# A minibinder against FliL

The starting design is a 79-residue minibinder that lays its third strand alongside a strand of the flagellar protein FliL from Blastopirellula. Its first helix rests on the target's sheet, and its first two strands reach toward a nearby loop. All structures and binding effects here are computed, and none is measured.

Target: MPAASTHAPQTAAYIRNVLRVFLRLGIGMIRSGIHIVAICWLLTALGCGEVPMQFRDVENLPKPTDPAEFDLGSFDITIPQDNTNSTIMLDFHAYVILPKYQIEPFQAEFDLKQHRVRNGIILNIREFSRSQLNEPELESVRNAIAKGVSDAIAEPKINAVGFYHFRFLEE

Starting design: RRSRFDRFDRRHFRDSDFENVYLFDDGVSVRLRDEKVLIFIYRRYRRDDLNIFLDDDGRVYYRDERGGSRPIDNVERVR

The two are predicted to dock like this:
Amino acid sequence: MPAASTHAPQTAAYIRNVLRVFLRLGIGMIRSGIHIVAICWLLTALGCGEVPMQFRDVENLPKPTDPAEFDLGSFDITIPQDNTNSTIMLDFHAYVILPKYQIEPFQAEFDLKQHRVRNGIILNIREFSRSQLNEPELESVRNAIAKGVSDAIAEPKINAVGFYHFRFLEE
Amino acid sequence: RRSRFDRFDRRHFRDSDFENVYLFDDGVSVRLRDEKVLIFIYRRYRRDDLNIFLDDDGRVYYRDERGGSRPIDNVERVR
């Protein structure tokens, strides 16, 4: 019988069947801990060669206009309420959003002006009433943070304020 | 002990505890009726020590006094 040089449909089915047999053999060999380690090494080697290259595309080819987060840090602010003999406490962790290419210049300004940014934010928020601190969207708080940042760091300008968390308590 | 908010860790809730619950693009805010407490639960960060949860579909749950998870039905979407 002459050997056929083209078996594309049968070749695909053959490969799939061979993979099924190989997977069943691997399952049977899992009863030995040595074989589990070997299978993990093979899967890691194959995945590392292909998957890391795809993940590294983001690292190697940054999109400079993409939005990026800049962490402002955590704030713990106490506001005494003389009229009610109570205390408002705020616990939040805020960030700002700006284009990725602006992160480095913003970081440079923040390294120099971090205390001025923090002090401005705290002073702005200490002026607020309970109703401003309890807004559904925290619009007043977001604006106070943005103002504290922009008063200290004129350039680059930030696009938005976000939170990783925010908690308000009065007791 | 370092945070005055630690007393809310592992607290179980009731449906009557919630005054307002608002769903935003980046999270949910929960205002407690009798505690003068506002808690934001953000999609990027989840506090594993809180018994209030936001799932991937934007549904908000709480853990009740019996340890069961119950949906918060009165969630207002804000844009």
């Amino acid at each position: 019988m002459p050997a056929a040089s083209t078996h594309a449909p049968q070749t695909a089915a053959y490969i799939r069947n061979v993979l099924r047999v190989f997977l069943r053999l691997g399952i049977g060999m899992i009863r030995s801990g040595i074989h589990i380690v070997a299978i993990c090494w093979l899967l890691t080697a194959l995945g590392c060669g292909e998957v890391p290259m795809q993940f590294r595309d983001v690292e190697n080819l940054p999109k400079p206009t993409d939005p990026a987060e800049f962490d402002l840090g955590s704030f713990d602010i106490t506001i005494p309420q003389d009229n009610t003999n109570s205390t408002i406490m705020l616990d939040f962790h805020a960030y700002v959003i700006l284009p990725k290419y602006q992160i480095e210049p913003f970081q440079a300004e923040f390294d120099l002006k971090q205390h001025r940014v923090r002090n401005g934010i705290i002073l702005n928020i200490r002026e607020f009433s309970r109703s401003q601190l309890n807004e559904p969207e925290l619009e007043s708080v977001r604006n106070a943070i943005a103002k504290g940042v922009s008063d200290a760091i004129a350039e680059p300008k930030i696009n938005a304020v976000g939170f990783y968390h925010f908690r308000f308590l009065e007791e | 002990r370092r945070s005055r908010f630690d007393r809310f860790d592992r607290r179980h809730f009731r449906d009557s505890d919630f005054e307002n619950v608002y769903l935003f693009d980046d999270g949910v805010s929960v205002r407690l009726r009798d505690e003068k407490v506002l808690i934001f639960i953000y999609r990027r960060y989840r506090r594993d020590d809180l018994n209030i949860f936001l799932d991937d579909d934007g549904r908000v749950y709480y853990r009740d006094e019996r340890g069961g998870s119950r949906p918060i039905d009165n969630v207002e979407r804000v844009r």

## The strands and the loop after them

Before ordering Leu23Pro/Tyr42Pro, should we expect it to hurt binding?

Result: Yes, predicted binding suffers. Binder Tyr42 lies against target Phe163 and Tyr164, while binder Leu23 makes no steady contact. The candidate has no reliable placement. Either proline could disrupt its strand.

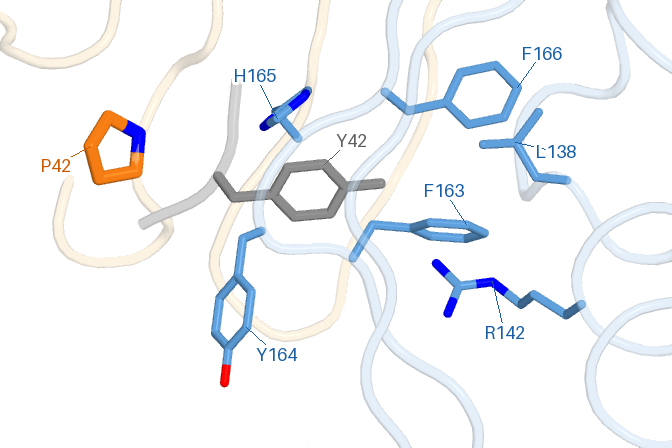
Tyr42Pro near target Phe163 and Tyr164, with the old side chain gray, the new one orange and target residues blue. Each close-up shows one of several predicted models, with close polar atoms joined by dashes; some don't hold up in repeat predictions, and the text doesn't count them.

Does Phe24Val/Tyr45Ser improve recognition of the target?

Result: No, predicted recognition worsens. Binder Phe24 covers target Pro136 and Glu137, and binder Tyr45 meets target Tyr164. Without both rings the pose is uncertain, and neither replacement can be blamed alone.

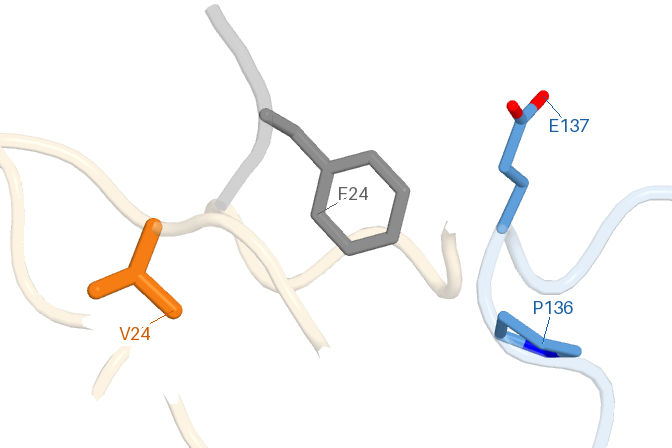
Phe24Val, laid onto the earlier pose, beside target Pro136 and Glu137.

Would Arg47Asp bind better or worse than the starting design?

Result: Far better, by prediction, and it is carried forward. Binder loop residue Arg47 sits near the similarly positive target Arg167. Aspartate forms a salt bridge there, probably turning repulsion into attraction.

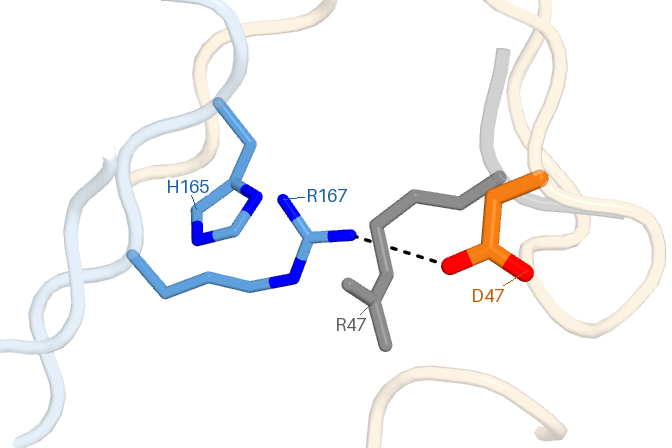
Arg47Asp beside target His165 and Arg167.

## The third strand

With Phe40Pro/Asp47Thr, would the binder hold on more firmly?

Result: No, it is predicted to hold far less firmly. Binder Phe40 nestles against target Leu138, Phe163 and Phe166, sharing a backbone hydrogen bond with the last. Proline lacks a backbone NH, and threonine cannot keep the salt bridge. Either could explain why no dependable pose emerges.

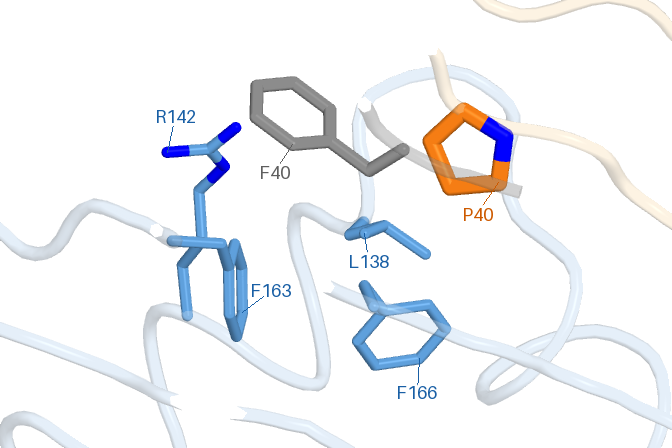
Phe40Pro among target Leu138, Phe163 and Phe166.

Before Phe40Val alone goes on an order sheet, does it hurt binding?

Result: Yes, predicted binding suffers greatly, again without a reliable pose. Valine suits strands and retains the backbone NH, so the loss suggests that this hydrophobic patch needs the large ring.

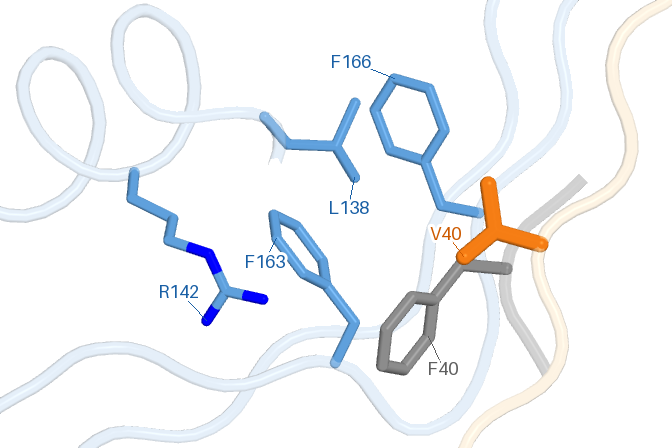
Phe40Val among target Leu138, Phe163 and Phe166.

Does Tyr42Ser confer improved recognition?

Result: Yes, predicted recognition improves, and serine is kept. Binder Tyr42 now hydrogen-bonds to target Glu69 and touches target Tyr95 and Tyr164. Serine retains only the Tyr164 contact, but binder Tyr45 also reaches that ring. A small residue may let its neighbours settle.

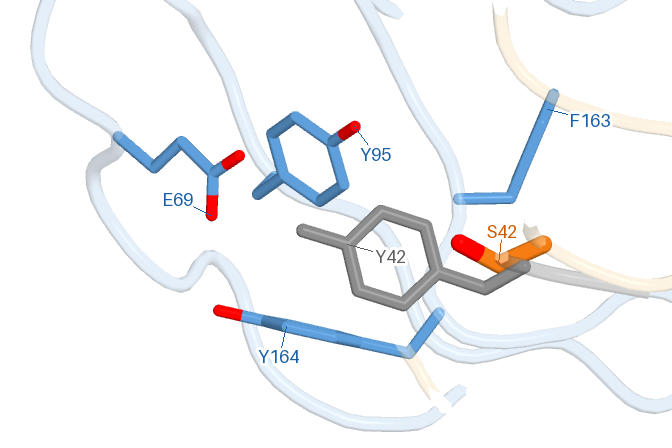
Tyr42Ser near target Glu69, Tyr95 and Tyr164.

## The first helix

Would Phe5His bind better or worse than the best design so far?

Result: Worse, by prediction. Binder Phe5 spans target Met89 to Asp91 and Arg167 to Leu169. Histidine gains a hydrogen bond to target Asp91 but touches only that residue and Arg167, apparently a poor trade for broad hydrophobic contact.

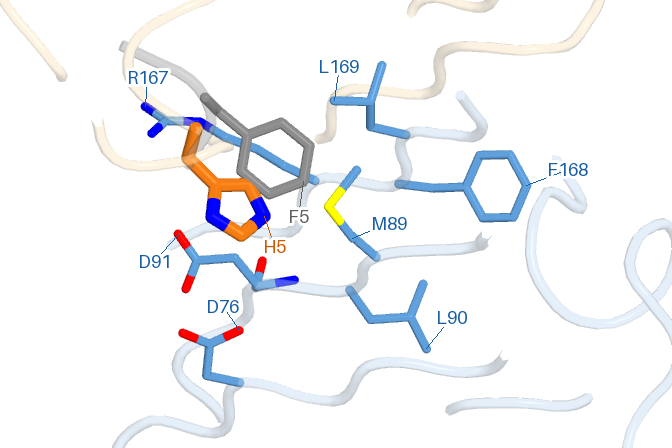
Phe5His near target Met89, Asp91, Arg167 and Leu169.

## The ends of the third strand

Would Ser42Thr give a firmer hold?

Result: No, the modelled hold is weaker. Binder Ser42 rests against target Tyr164, whereas threonine hydrogen-bonds to its backbone, and binder Tyr45 moves from target Tyr164 to His165. The added methyl branch may fit poorly.

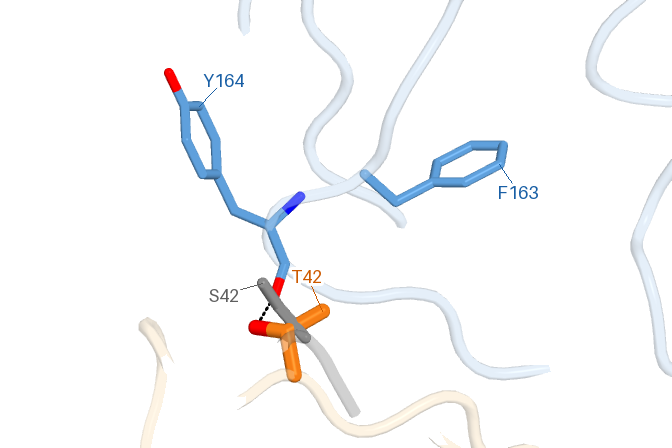
Ser42Thr beside target Phe163 and Tyr164.

Before ordering Lys36Asn/Tyr45Ser, should we expect binding to suffer?

Result: No, the pair is predicted to help, and both are carried forward. Binder Asn36 keeps lysine's contact and backbone hydrogen bond with target Glu170. Binder Ser45 loses tyrosine's hydrogen bond to target Glu69 and only grazes target Tyr164, which binder Arg44 now meets. Neither replacement earns the credit alone.

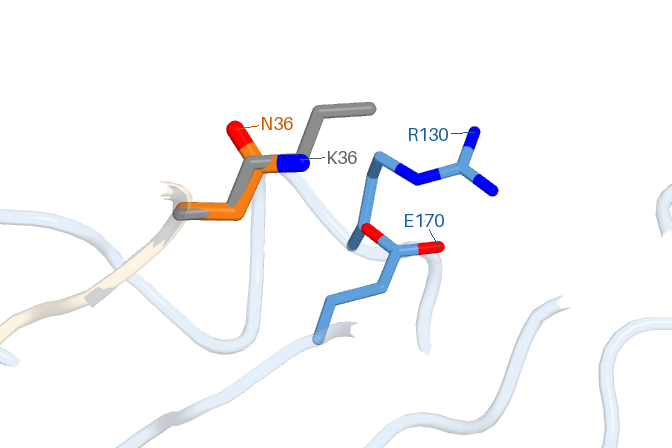
Lys36Asn near target Arg130 and Glu170.

## The binder's sheet and loops

Does Phe24Met improve recognition?

Result: No, predicted recognition is about the same, so phenylalanine stays. Both side chains lie against target Pro136 and Glu137, suggesting that a flexible hydrophobic chain can stand in for the ring.

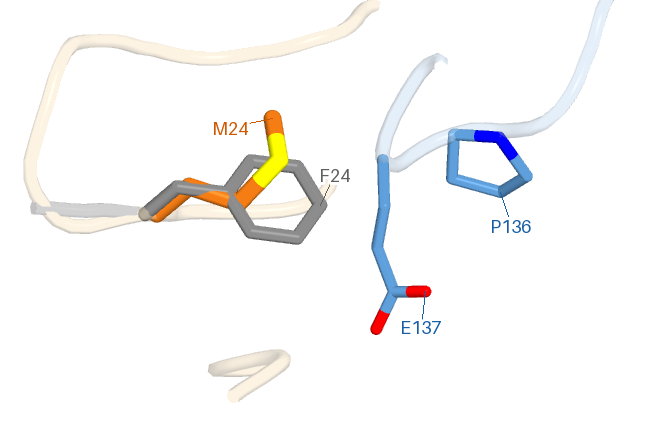
Phe24Met beside target Pro136 and Glu137.

Would Arg44Tyr bind better or worse than the best design so far?

Result: Far worse, as computed. Binder Arg44 forms a salt bridge with target Glu69 and leans on target Tyr95 and Tyr164. Tyrosine finds no lasting contact and the pose shifts, so the long, positive side chain probably anchors this loop.

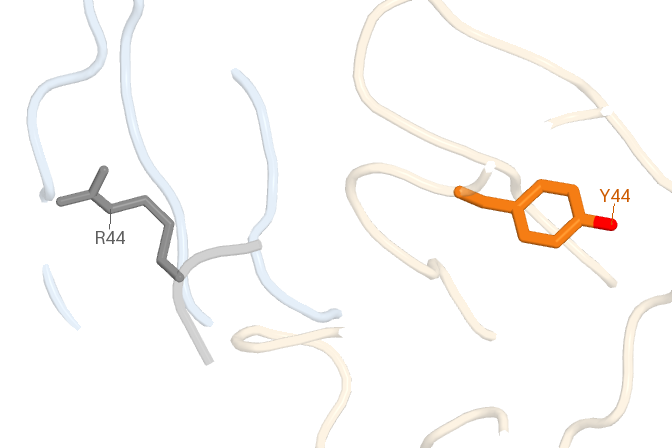
Arg44Tyr, with the old binder laid onto the new pose.

With Ser29Leu, would the binder hold on more firmly?

Result: No, its predicted hold is far weaker. Binder Ser29, on the second strand, touches target Pro136 and hydrogen-bonds to its backbone. Leucine keeps only the touch, while binder Arg31 and Leu38 lose contact with that proline. Both the missing hydroxyl and the extra bulk may matter.

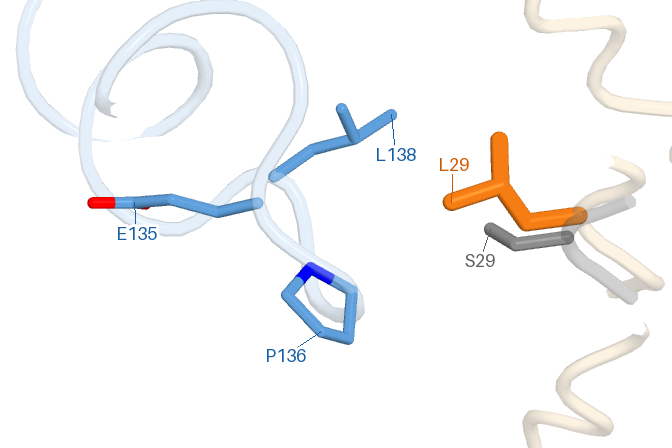
Ser29Leu near target Glu135, Pro136 and Leu138.

## The helix and the paired strands

Before Arg4Met is ordered, does it hurt binding?

Result: No, it is predicted to be essentially neutral, and arginine stays. Binder Arg4 touches target Met89 and forms a salt bridge with target Glu171. Methionine touches both plus target Leu169, perhaps offsetting the lost charge pair.

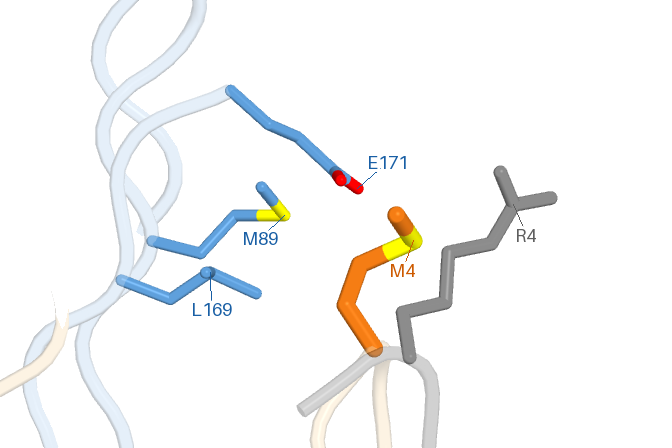
Arg4Met near target Met89, Leu169 and Glu171.

Does Ser42Phe confer improved recognition?

Result: No, predicted recognition worsens sharply. Binder Ser42 now hydrogen-bonds to the backbone of target Phe163 and touches target Tyr164. Phenylalanine instead meets target Phe163, His165 and Phe166, while binder Ser29, Arg31 and Leu38 lose target Pro136. Its bulk may disturb the wider fit.

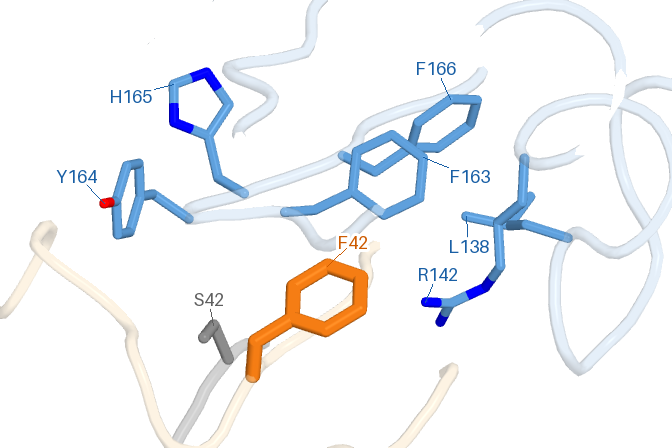
Ser42Phe near target Phe163, His165 and Phe166.

Would Ile39Trp bind better or worse than the best design so far?

Result: Far worse, by prediction. Binder Ile39, on the third strand, only brushes target Phe166 and Arg167. Tryptophan presses against that arginine and the pose shifts, suggesting too little room for its rings.

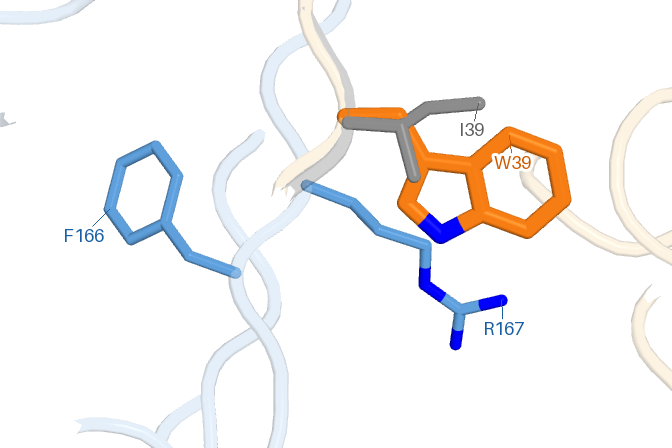
Ile39Trp beside target Phe166 and Arg167.

## The whole interface

The best design overall carries Lys36Asn/Tyr42Ser/Tyr45Ser/Arg47Asp. It has a confidently modelled interface and is predicted to bind far better than the start.

Final design: RRSRFDRFDRRHFRDSDFENVYLFDDGVSVRLRDENVLIFISRRSRDDDLNIFLDDDGRVYYRDERGGSRPIDNVERVR

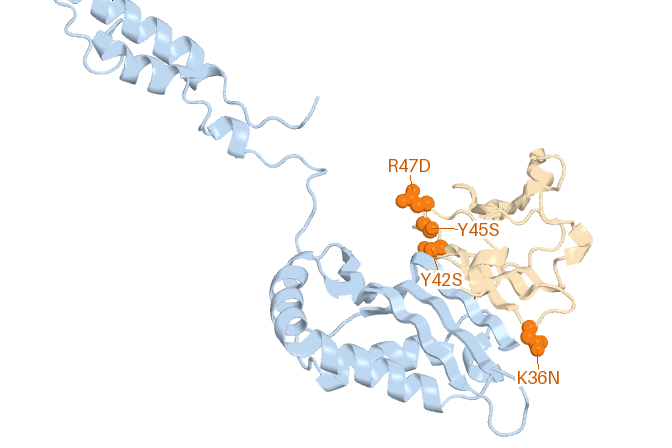
The final complex, with the target pale blue, the binder pale orange and side chains that differ from the start as orange spheres.

The predictions favor a binder whose positions 36, 38 and 40 pair backbone to backbone with target Glu170, Phe168 and Phe166, with phenylalanines at binder positions 5 and 40 covering hydrophobic patches. Binder position 24 accepts phenylalanine or methionine, and position 4 arginine or methionine. At binder positions 29 and 42, small serines that hydrogen-bond to the target's backbone fare best.

They also favor complementary charge: binder Arg44 facing target Glu69, and acidic residues near target Arg167. In the final model, binder Asp9 and Asp48 make the salt bridges to that arginine, so Asp47 may help mainly by removing repulsion. The predictions argue against positive charge at binder position 47, added bulk at 29, 39 or 42, and probably proline within the strands.